The target is a WYL domain-containing protein from Nocardioides.

Target sequence: SGALAALREAVETATTVVITYVDNHGTRSDRVVEPVRVEGGQLVARDRRADDTRAYAVHRILDVRPAES

Starting nanobody, numbered sequentially along the chain: QVQLQESGGGLVQPGGSLRLSCAASGSGFTIDIMGWYRQAPGKQRELVAAIDEDGKTDYADSVKGRFTISRDNAKNTVYLQMNSLKPEDTAVYYCTAIDLTLMRYYWGQGTQVTVSS

All structures and binding effects here are computed rather than measured, and they could be wrong.

As a variant of the starting design, I33L/D58N is predicted to be a much weaker binder. The nanobody's I33 rests against target H59, while its D58 hydrogen-bonds to that histidine and forms a salt bridge with target R60. Asparagine gives up the charge, which may be why no reliable pose emerges, though I33L could contribute.

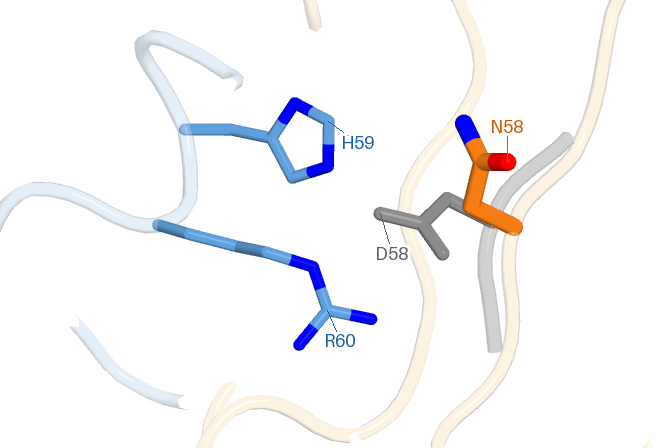
D58N overlaid on the earlier pose near target H59 and R60, with the old side chain gray, the new one orange and target residues blue. Here and below, any dashes link polar atoms that lie close in one sampled model; the text follows the consensus of the predictions, so the two can differ.

The next step, I33S/M103F/Y105L, is predicted to be unfavorable for binding. In CDR3, F103 keeps methionine's contacts with target L4 and R8 and adds V38. But the small S33 loses hold of target H59, and L105 cannot make tyrosine's hydrogen bond to the H59 backbone. Those losses may outweigh the gains.

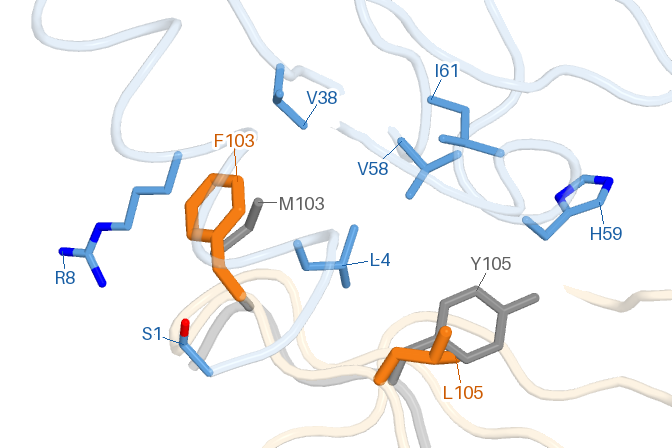
M103F and Y105L near target L4, R8, V38 and H59.

The D58F/L100I/Y105N variant shows far poorer predicted binding, with no dependable pose. Binder L100 only grazes the target, so the likelier costs are the charge at 58 and the ring at 105, which lay against target L4.

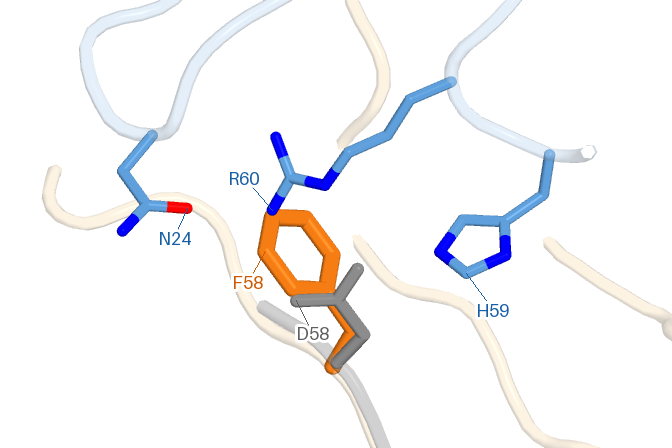
D58F overlaid on the earlier pose near target H59 and R60.

E53R/R104S/Y105F is predicted to be a stronger binder and becomes the working design. Position 53 makes no lasting contact before or after, and 104 stays peripheral. F105 gives up the hydroxyl's hydrogen bond but packs against both target L4 and H59, while binder M103 now reaches target V38. Closer nonpolar packing is a plausible explanation, though no single mutation can be credited.

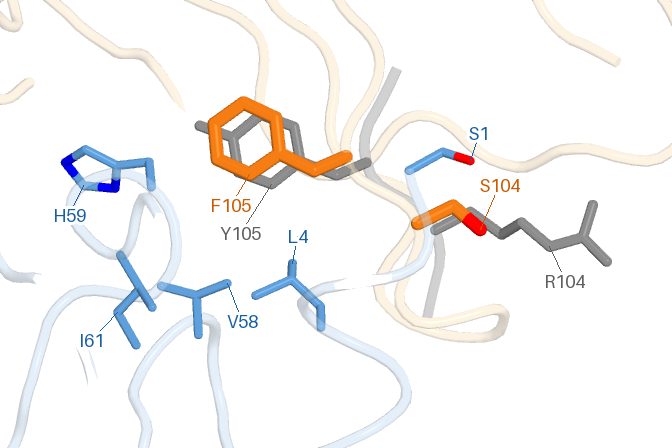
Y105F and R104S near target S1, L4 and H59.

The expected effect of I98T/S104N/F105N on binding is unfavorable. Binder I98 sat against target V58 and H59, whereas T98 only brushes L4 and V58. N105 keeps target L4 but loses H59. Both side chains seem too small and polar to cover this patch.

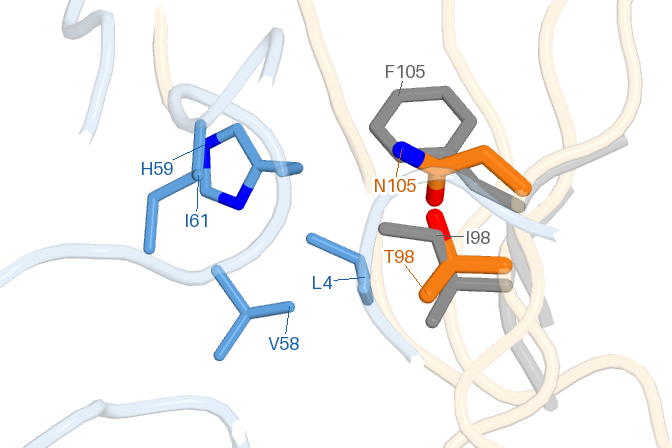
F105N and I98T near target L4, V58 and H59.

The I33V/A50V/D58E variant shows much poorer binding in the model and finds no convincing pose. All three original residues touch target H59. Glutamate preserves the charge at 58 but is longer, and valine adds bulk at 50 while trimming it at 33, so the fit around this histidine may be exacting.

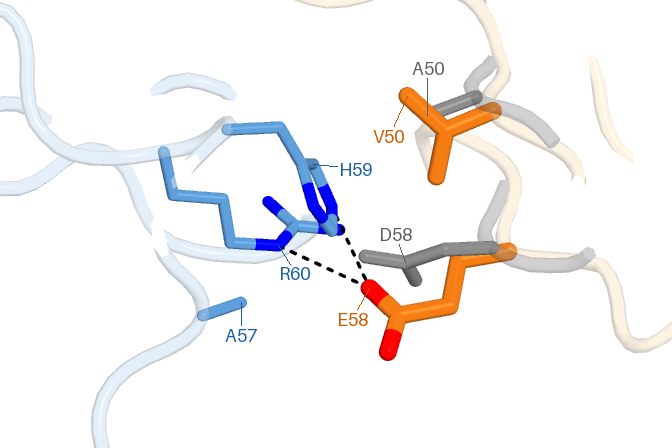
D58E and A50V overlaid on the earlier pose near target H59 and R60.

Relative to the working design, A50D/F105M is predicted to be a far weaker binder. D50 gains a hydrogen bond to target H59 and a salt bridge with R60, but the nanobody docks differently, and M105 lands on target V22 instead of L4 and H59. Attractive new contacts need not make a better interface.

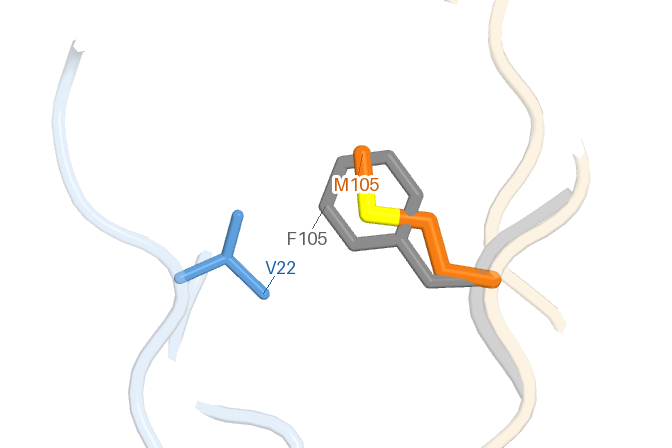
F105M near target V22, with the old binder overlaid on the new pose.

Y59D/L100V/L102F comes out as strongly unfavorable for predicted binding, without a trustworthy pose. Binder Y59 lightly touched target N24 and R60, L100 lay on target G41, and L102 skimmed target R8. These modest contacts do not explain so large a drop.

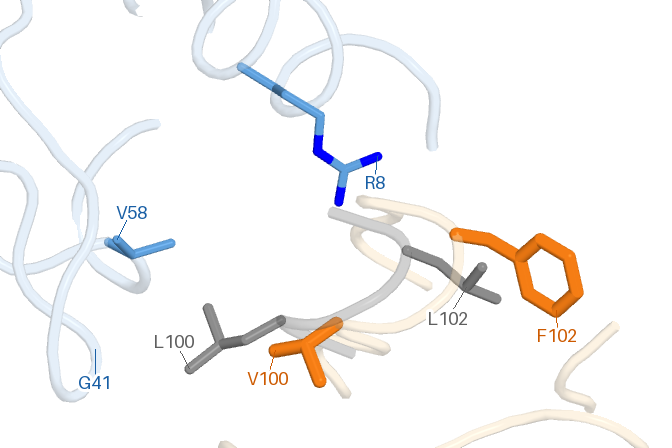
L100V and L102F overlaid on the earlier pose near target R8, G41 and V58.

The L100F/L102I variant shows much poorer computed binding. F100 adds target V58 to its contact with G41, but I102 slips away from target R8. Elsewhere, binder I98 loses V58, T101 loses its backbone hydrogen bond to R8, and M103 loses V38. The larger ring or the branched isoleucine may push CDR3 out of position.

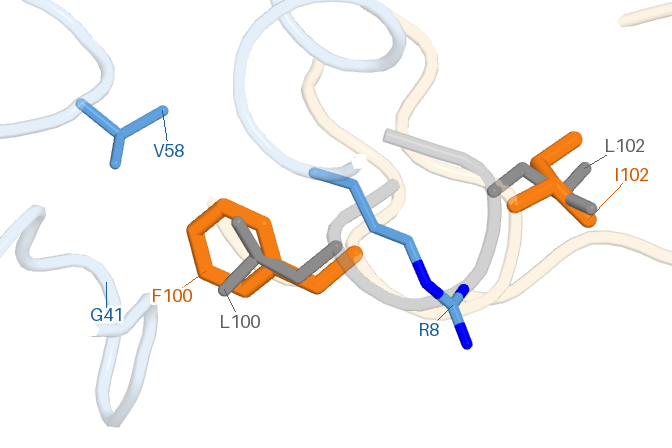
L100F and L102I near target R8, G41 and V58.

L102S/M103Q is modelled as a far weaker binder, and its pose is uncertain. M103 had packed against target L4, R8 and V38, with a backbone hydrogen bond to A5. Glutamine is similar in length, but its polar amide probably suits that largely greasy site poorly.

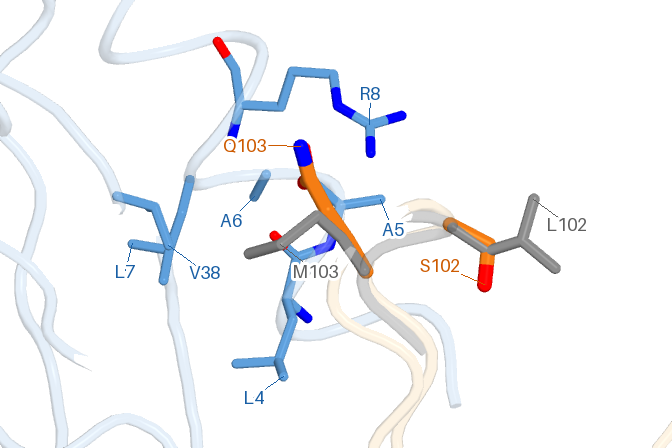
M103Q and L102S overlaid on the earlier pose near target L4, R8 and V38.

For A50G/Y59L/T101V, the predicted effect on binding is unfavorable. Without alanine's methyl group, G50 hardly reaches target H59. V101 loses the backbone hydrogen bond to target R8, and binder L59 retains only a glancing contact with target R60. Several small losses seem to add up.

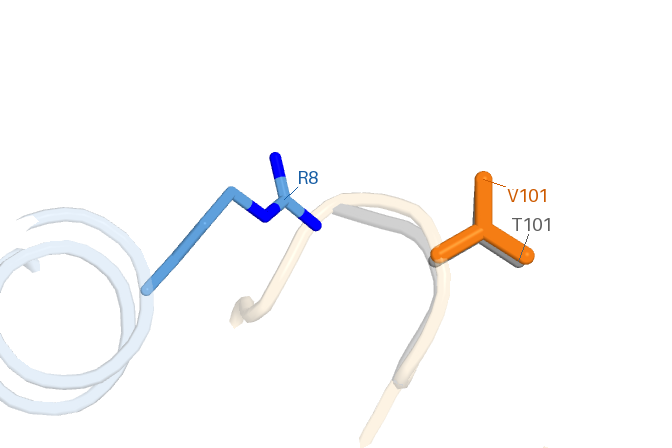
T101V near target R8.

The Y59N/M103E variant shows far poorer predicted binding and cannot be placed with confidence. Glutamate might look like a partner for target R8, but it would also put a charge beside L4 and V38. Losing the binder's tyrosine at 59 may matter too.

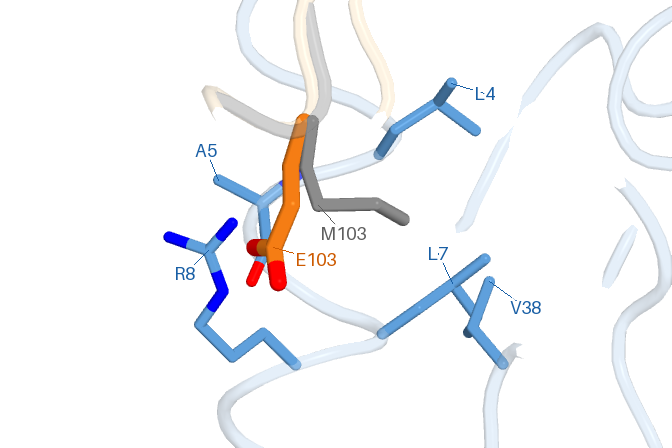
M103E overlaid on the earlier pose near target L4, R8 and V38.

As a variant of the working design, D58Y/M103E/F105Q is expected to be a much weaker binder. No reliable pose remains. It removes the acid that pairs with target R60 along with two hydrophobic side chains on target L4, likely undermining both areas at once.

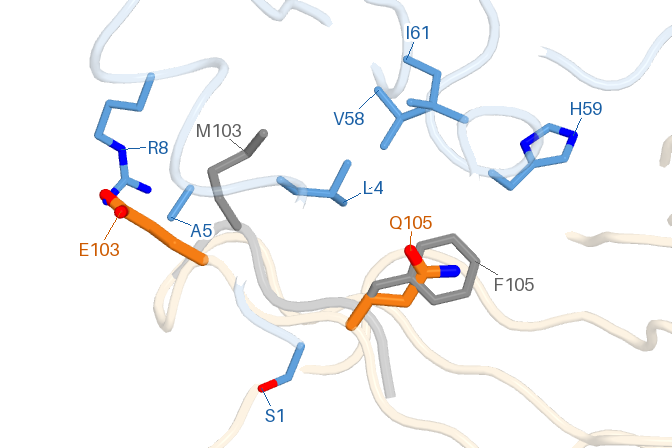
M103E and F105Q overlaid on the earlier pose near target L4, R8 and H59.

T101D/L102S/M103F is predicted to be highly unfavorable for binding. F103 still packs on target L4, R8 and V38, but the backbone bond to A5 is gone, and neither D101 nor S102 holds on to R8. Binder F105 also loses target H59, and W107 loses L62. Hydrophobic bulk at 103 is apparently not enough.

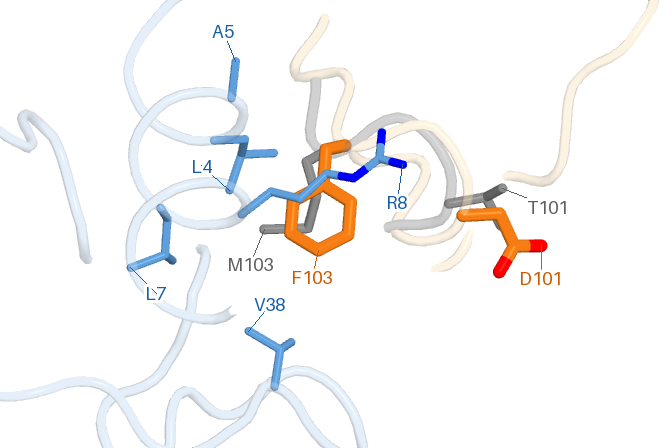
M103F and T101D near target L4, R8 and V38.

The L102N/F105R variant shows better predicted binding and takes over as the working design. N102 makes a backbone hydrogen bond with target R8, which leucine only skimmed. R105 keeps the packing on target L4 and H59 and adds hydrogen bonds to the backbone of H59 and I61, while binder I98 gains L4. Arginine seems to offer both a long stem for packing and a tip that donates hydrogen bonds, though either mutation could drive the gain.

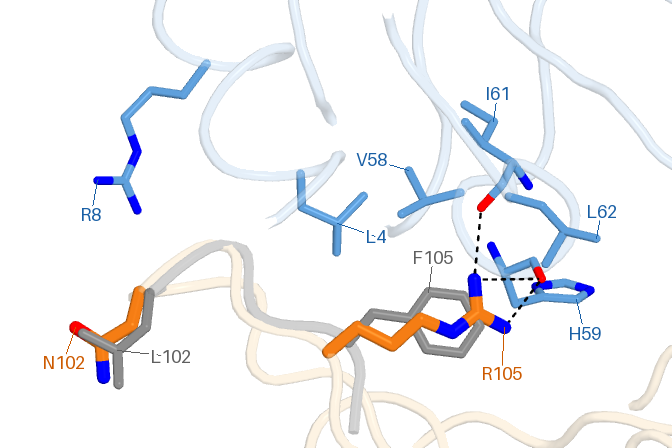
F105R and L102N near target L4, R8, H59 and I61.

Against this working design, M103Q/S104G is predicted to be a far weaker binder, with no credible pose. By now M103 touches target L7 as well as L4, R8 and V38. A polar replacement probably fits badly there, and glycine at 104 may loosen the loop.

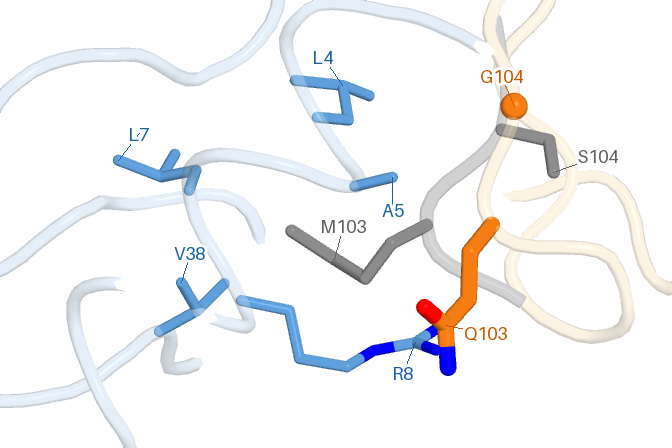
M103Q and S104G overlaid on the earlier pose near target L4, L7, R8 and V38.

The best design overall carries E53R/L102N/R104S/Y105R relative to the start. It is predicted to bind far better, with a confidently modelled interface.

Final sequence: QVQLQESGGGLVQPGGSLRLSCAASGSGFTIDIMGWYRQAPGKQRELVAAIDRDGKTDYADSVKGRFTISRDNAKNTVYLQMNSLKPEDTAVYYCTAIDLTNMSRYWGQGTQVTVSS

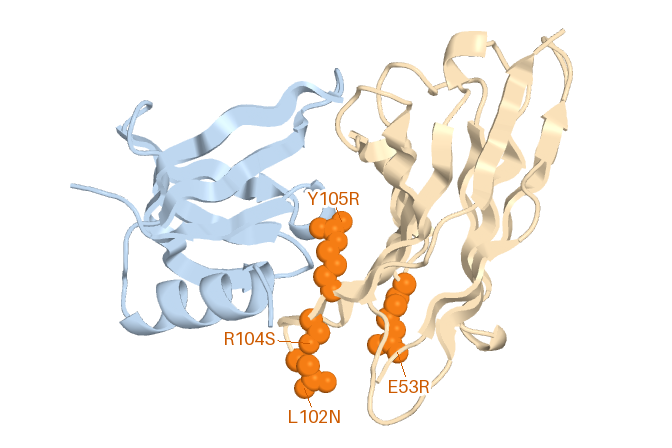
The whole final complex, with the target pale blue, the binder pale orange and the side chains that differ from the start as orange spheres.

The predictions favor a binder that closely surrounds target H59, using I33, L47, A50 and I98 for packing, Y37 for a hydrogen bond to its backbone, and aspartate at 58 to engage both H59 and R60. Framework residues extend the interface, with Q44 and R45 on target R28, D61 on N24, and W107 on L62.

In CDR3, they favor methionine at 103 against target L4, L7, R8 and V38, backbone hydrogen bonds from T101 and N102 to R8, and a residue at 105 that spans L4 and H59. Phenylalanine manages that span, and arginine also bonds to the target backbone.

They disfavor replacing the binder's D58, putting polar residues at 103, shrinking 98 or 105, and reshaping the side chains around target H59. Every step changes several residues, so these preferences are inferred from combinations.